Mutating a minibinder against a DNA modification methylase

The starting design was an 88-residue minibinder, modelled against a DNA modification methylase from an Actinomycetes bacterium, or possibly one domain of that protein. Every structure and every change in binding described here came from calculation, not experiment.

Target sequence: MRLRALATTTLAAALLAGTAGCGVLLEPATLQSYSPSDGVNAEVGDVSVRNALLVANSSGDGALVMTFVNSGDALVFVTVELRGARNLSASVAAYPGITKVGIADDNPLVFTNAEVFAGTYAEVYFQYGNFEGALATVPVLDGTEVIYAPYAPNERESN

Starting design: QNPSDIPVSDLEVFMEFLKSLEDYIDKEFYEKVKEIFERFKKDKDSIDVDAFIAELRKEVDDKEYLEDVIVMLLAMKQRKPVYFVINQ

Here is the predicted structure of the unmutated complex.
């Protein structure tokens, strides 16, 4: 009796989790706020970097998309370095709690002329304070694809 | 409380961030902004950012980076992302 009940419950829970994972019943929610989920995580001090990825345009520019979760009680400025042929960097505010970068953002963080290529990886280094920094190998997504285009940098004018 | 208030501790972090940029902004500009901040900070836990911005506009003669600082302060008031990209 108990063994059959446990097996039935476990199997039913697994099946329900599987069907819930299909997302059929959640289609309205998926239409409301899709964001890329192919990113990588990093940790520096009290700041968790979640789902960090780059979206490249056809000009070699890359927009950085990520979420900071600052579990500390103070604002910090995180240094973000895109390593490569050009050593590009930015300082980015991480407020206590959640800071979304490049998600529903009128002024995204763009590394211009970064020589990033869709379908490759880029090395991004995060550091602040006296903490040891974290190096993340970040996927570079194709900003010409319809699902990534909202995150892509504007194309630069050519001369 | 006042929706234009930012904690003094947040603005101290911002001032340290501005100091880290002194190779890219005029050191005299940074020192003027810091001087005004220290007057506003005196014996307070929070600062009215709109009043601080108004004083910056009144006293800062070097306009080159002034609007950039103001944009950053307004973004901090709304907890929006603030960044400065280097080596572009």
């Amino acid at each position: 009796m108990r063994l059959r009940a446990l097996a039935t419950t476990t199997l039913a829970a697994a099946l329900l989790a599987g069907t819930a994972g299909c997302g059929v019943l959640l289609e309205p929610a998926t239409l409301q706020s899709y964001s890329p989920s192919d990113g990588v995580n990093a940790e520096v001090g009290d700041v968790s970097v979640r789902n960090a990825l780059l979206v490249a345009n056809s000009s070699g520019d890359g927009a950085l998309v990520m979420t900071f979760v600052n579990s500390g009680d103070a604002l910090v400025f995180v240094t973000v370095e895109l390593r490569g042929a050009r050593n590009l960097s930015a300082s980015v505010a991480a407020y206590p709690g959640i800071t979304k970068v490049g998600i529903a953002d009128d002024n995204p963080l763009v590394f211009t002329n970064a020589e990033v290529f869709a379908g490759t990886y880029a090395e991004v280094y995060f550091q602040y304070g006296n903490f040891e920094g974290a190096l993340a190998t970040v996927p570079v997504l194709d900003g010409t694809e319809v699902i990534y285009a909202p995150y892509a940098p504007n194309e630069r004018e050519s001369n | 409380q006042n929706p234009s208030d930012i904690p003094v501790s947040d603005l101290e972090v911002f001032m340290e961030f501005l100091k880290s940029l002194e190779d890219y902004i005029d050191k005299e500009f940074y020192e003027k902004v810091k001087e005004i901040f220290e007057r506003f900070k005196k014996d307070k836990d929070s600062i009215d950012v709109d009043a601080f911005i108004a004083e910056l506009r009144k006293e800062v003669d070097d306009k080159e980076y002034l609007e950039d600082v103001i944009v950053m302060l307004l973004a901090m008031k709304q907890r929006k992302p603030v960044y400065f990209v280097i080596n572009q």

The binder sat on the target in two ways. Its first helix laid D10, V13, F14 and F17 over a patch formed by target L75, F77 and S91. Its C-terminal segment ran alongside a target strand, with binder V82, F84 and I86 making backbone hydrogen bonds to target A93, S91 and S89. Between these, binder Y83 lay against target V92, V101, N107, P108 and L109, and binder V85 against target A90 and F111.

Each design was compared with its parent sequence, the best found up to that point. Mutations always refer to binder positions.

The first design, I86V, left predicted binding essentially unchanged. Valine kept the backbone hydrogen bond to target S89 and added side-chain contact with it. Both residues are β-branched and suit a strand, which probably made them interchangeable. The parent sequence was kept.

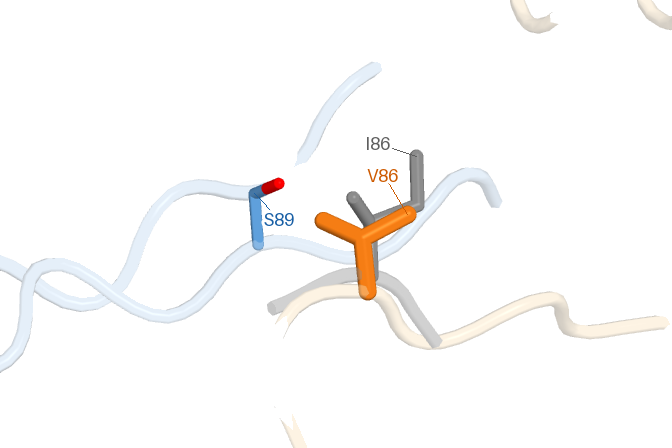
I86V beside target S89, with the old side chain in gray, the new one in orange and the target in blue. These views use one predicted model apiece and draw its polar contacts as dashes; some don't hold up in repeat predictions, and the text doesn't count them.

D10S with F14L was predicted to bind worse. The smaller helix residues still touched target L75 and F77 respectively, but binder V85 lost its contacts with target A90 and F111. The pair did not reveal which mutation was responsible, and it was dropped.

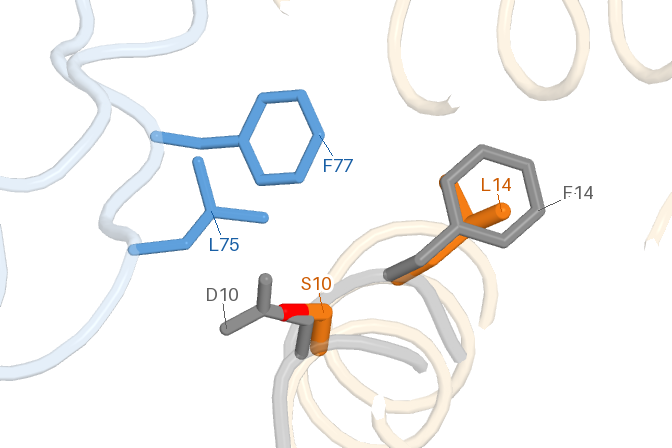
D10S and F14L with target L75 and F77.

Y83F made little difference to predicted affinity and was not kept. Removing the hydroxyl eliminated hydrogen bonds to target D105 and N107, along with contact with V101, while the ring stayed against V92, N107, P108 and L109. Those hydrogen bonds apparently contributed little, as can happen when water is an equally good partner.

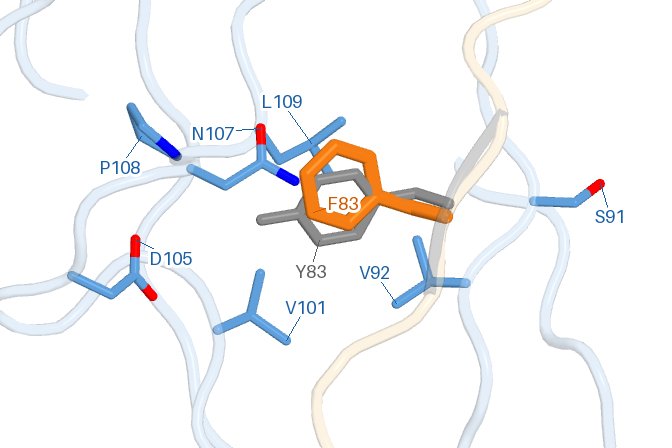
Y83F among target V92, V101, D105, N107, P108 and L109.

The calculation was similarly indifferent to D10W. Tryptophan reached beyond target L75 to Y95 and P96, but the binder shifted and lost contacts elsewhere, including that of its R79 with target Y95. Gains and losses may have cancelled, and aspartate stayed.

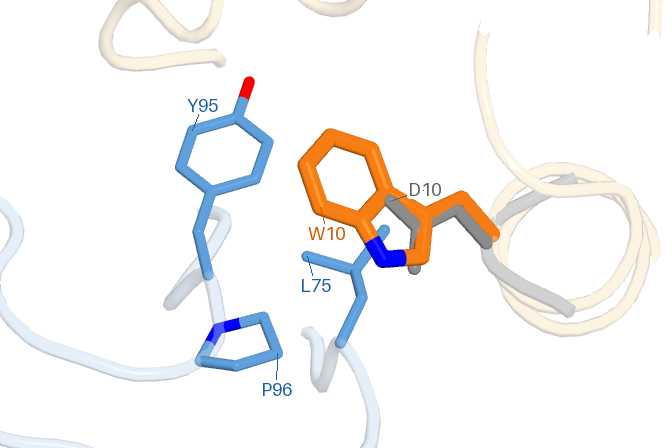
D10W near target L75, Y95 and P96, with the old binder laid onto the new pose.

With D10P, predicted affinity fell sharply. Aspartate had rested on target L75, whereas the proline design could not be placed reliably, so no new contacts could be read. Proline lacks the amide hydrogen used in helical hydrogen bonding and may have disturbed the first helix.

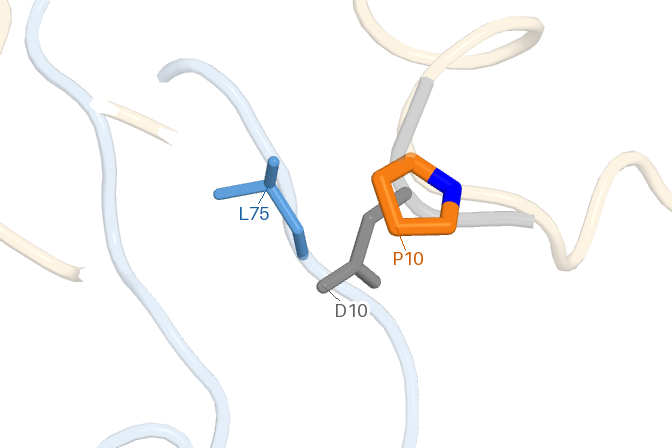
D10P and target L75.

V13A together with Y83I was predicted to improve binding. Alanine kept contact with target L75 but no longer reached F77. Isoleucine gave up the tyrosine's hydrogen bonds yet still met target V92, N107, P108 and L109. The binder shifted, and its P81 backbone gained a hydrogen bond to target N107. A compact, strand-favoring side chain may have fitted this largely nonpolar site better, although this design alone could not separate the mutations. It became the parent sequence.

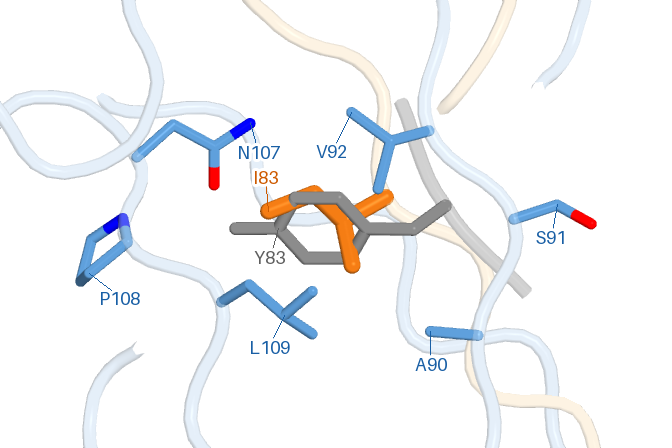
Y83I with target V92, N107, P108 and L109, the old binder laid onto the new pose.

V82P was strongly favored by the calculation and was carried forward. Like valine, proline touched target F77 and A93 and made the backbone hydrogen bond with A93, which its carbonyl could still accept. It also reached target Y95, and in the shifted pose binder V85 regained contact with target A90. Proline packs well against aromatic rings, and here it may also have stiffened the loop leading into the binder's strand.

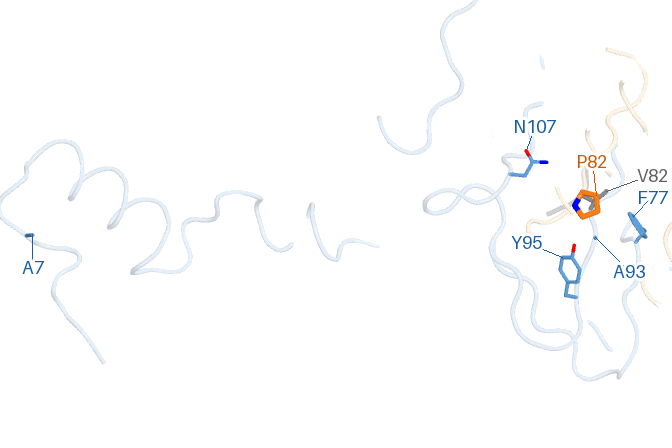
V82P with target F77, A93 and Y95.

F14L, now on its own, left predicted binding about the same and was not adopted. Leucine covered target F77 as phenylalanine had, suggesting that an aromatic ring was unnecessary. This pointed toward D10S in the earlier pair, though the parent sequence had since changed.

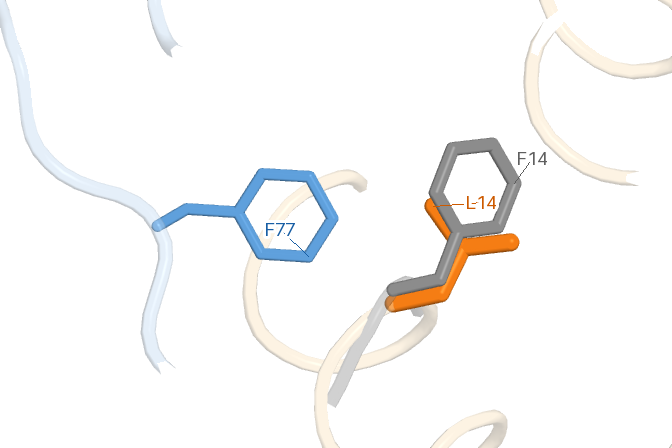
F14L against target F77.

The combination of D10G and F84V was predicted to bind far worse. Glycine scarcely grazed target L75, while valine kept the backbone bond to target S91 and picked up target T9. The pose moved, and binder P82 lost target Y95. Glycine's weak helix propensity or the loss of the large ring could each have contributed.

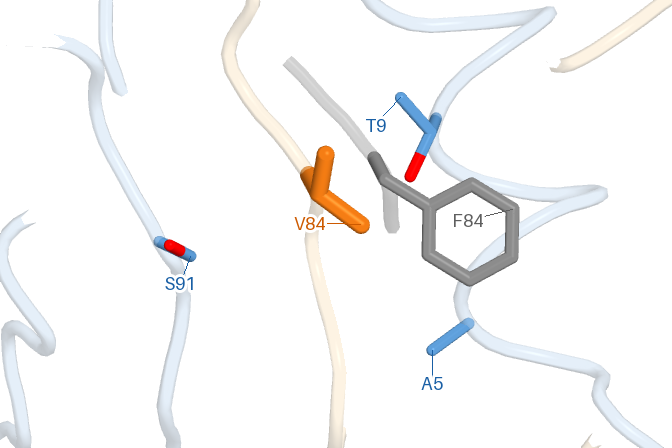
F84V with target A5, T9 and S91, the old binder laid onto the new pose.

Predicted binding was also greatly reduced by M76T with I83S, which yielded no dependable model of the complex. Methionine had only brushed target L75 and Y95, but isoleucine had lain against target V92, N107 and L109. A small polar serine would plausibly leave that surface uncovered, although threonine might also have weakened the binder's fourth helix.

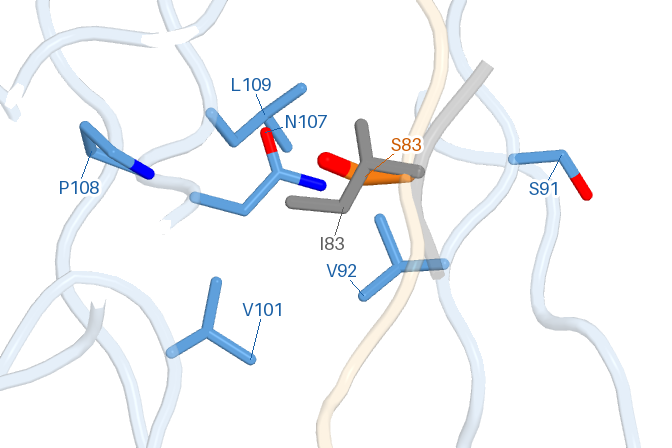
I83S with target V92, N107, P108 and L109.

F17P was heavily disfavored. Phenylalanine had spanned target F77 and S91, whereas proline touched only F77, and binder P82 again lost target Y95. Less coverage and a distorted helix were both likely costs. None of these last three designs replaced the parent sequence.

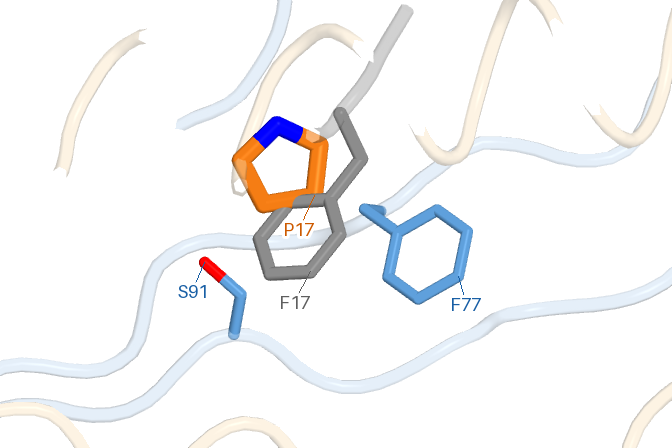
F17P with target F77 and S91.

Predicted affinity rose with A13V, which restored the original residue and gave a new parent sequence. Alanine had touched only target L75, while valine's two methyl groups bridged L75 and F77. In hindsight, the earlier gain from V13A with Y83I probably came from the isoleucine.

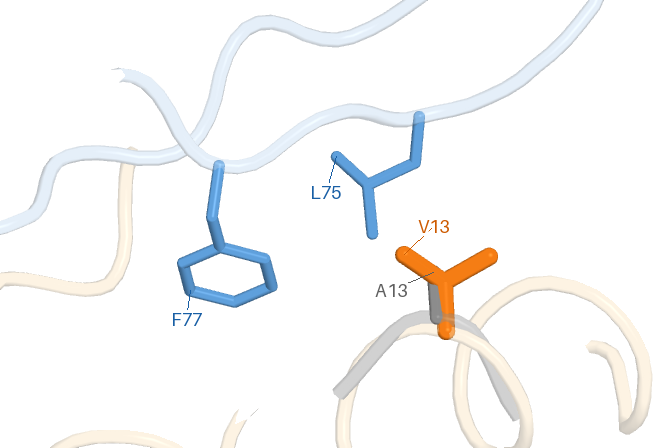
A13V with target L75 and F77.

A75S had no appreciable effect on predicted binding and was set aside. The binder's alanine had made only glancing contact with target Y95 and N107, and serine formed a hydrogen bond to N107. That bond may only have repaid the cost of displacing water.

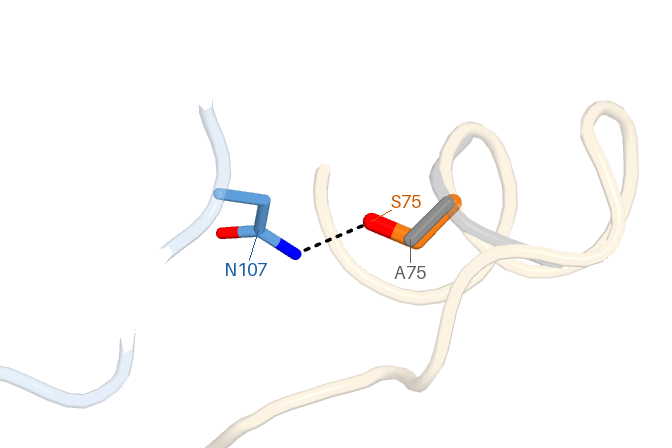
A75S beside target N107.

P81V paired with I86V was predicted to impair binding and was discarded. Both valines preserved the old contacts, with target T99 and N107 at position 81 and target S89 at position 86. Binder K80 gained a salt bridge to target D106 but lost its hydrogen bond to D105, and binder R79 left target Y95. Since I86V had been neutral earlier, a loop loosened by losing proline was the likelier cause.

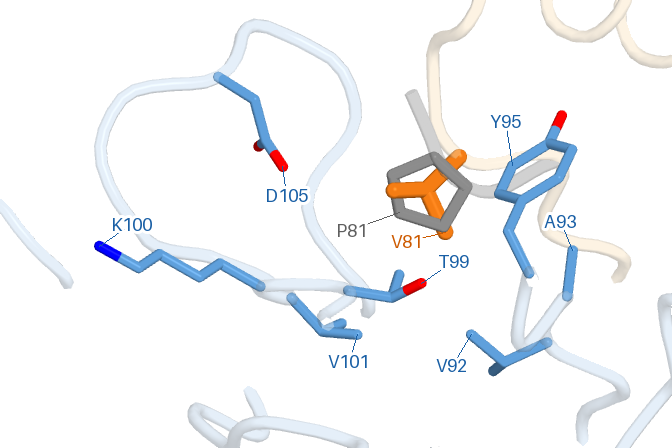
P81V with target A93, Y95, T99 and D105.

The calculation disfavored D10I with F84Y, so the parent sequence stood. Isoleucine still touched target L75, and tyrosine kept the backbone bond to target S91. Binder R79 lost target Y95 and binder I83 lost target P108, but the contacts did not show which mutation was at fault.

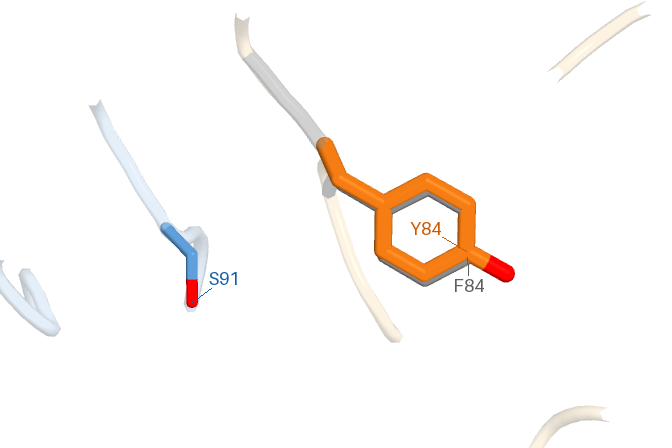
F84Y beside target S91.

For V85S, predicted binding was about unchanged, and the mutation was not kept. Valine had rested on target A90, while serine hardly reached S89 or A90. The valine's packing therefore seemed to contribute little.

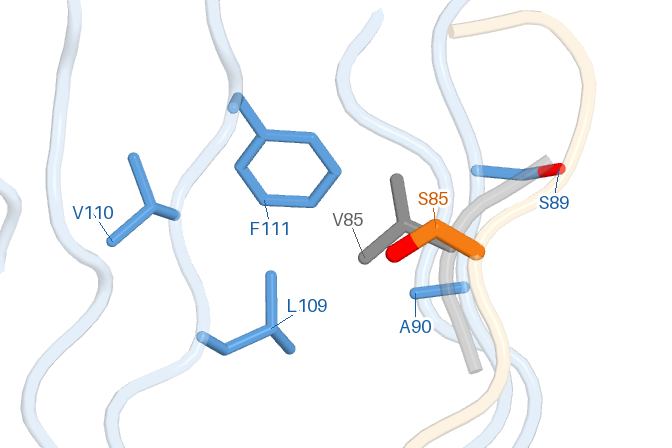
V85S with target S89, A90, L109 and F111.

The best design overall differed from the start only by V82P and Y83I. It was predicted to bind far better, with a confidently modelled interface.

Final design: QNPSDIPVSDLEVFMEFLKSLEDYIDKEFYEKVKEIFERFKKDKDSIDVDAFIAELRKEVDDKEYLEDVIVMLLAMKQRKPPIFVINQ

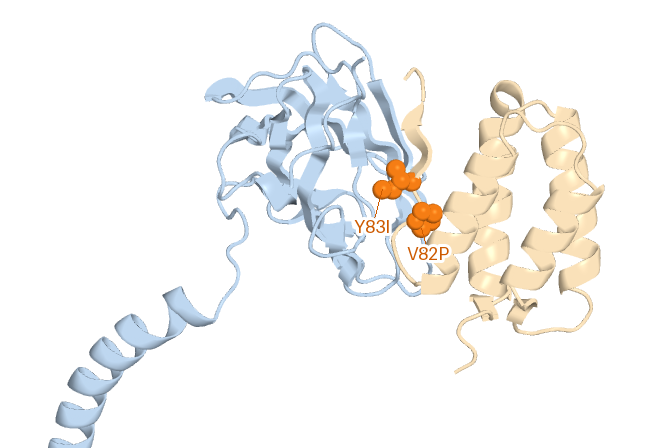
The final complex, with the target in pale blue, the binder in pale orange and the changed side chains as orange spheres.

For this target, the predictions favored a binder that paired its backbone with target S89, S91 and A93 and covered the nonpolar surfaces nearby. They favored proline at binder position 82, against target F77 and Y95, and probably at 81 too. Position 83 appeared to want a compact hydrophobic residue such as isoleucine against target V92, P108 and L109. On the helix, valine at 13 and phenylalanine at 17 suited the patch around target L75 and F77, while position 14 accepted leucine or phenylalanine.

Serine at 85 and valine at 86 were tolerated, and side-chain hydrogen bonds from 75 or 83 brought no clear predicted gain. The calculations argued against proline at 10 or 17 and alanine at 13. Less certainly, because these were tested only in pairs, they argued against serine at 83, serine, glycine or isoleucine at 10, and replacing the binder's F84.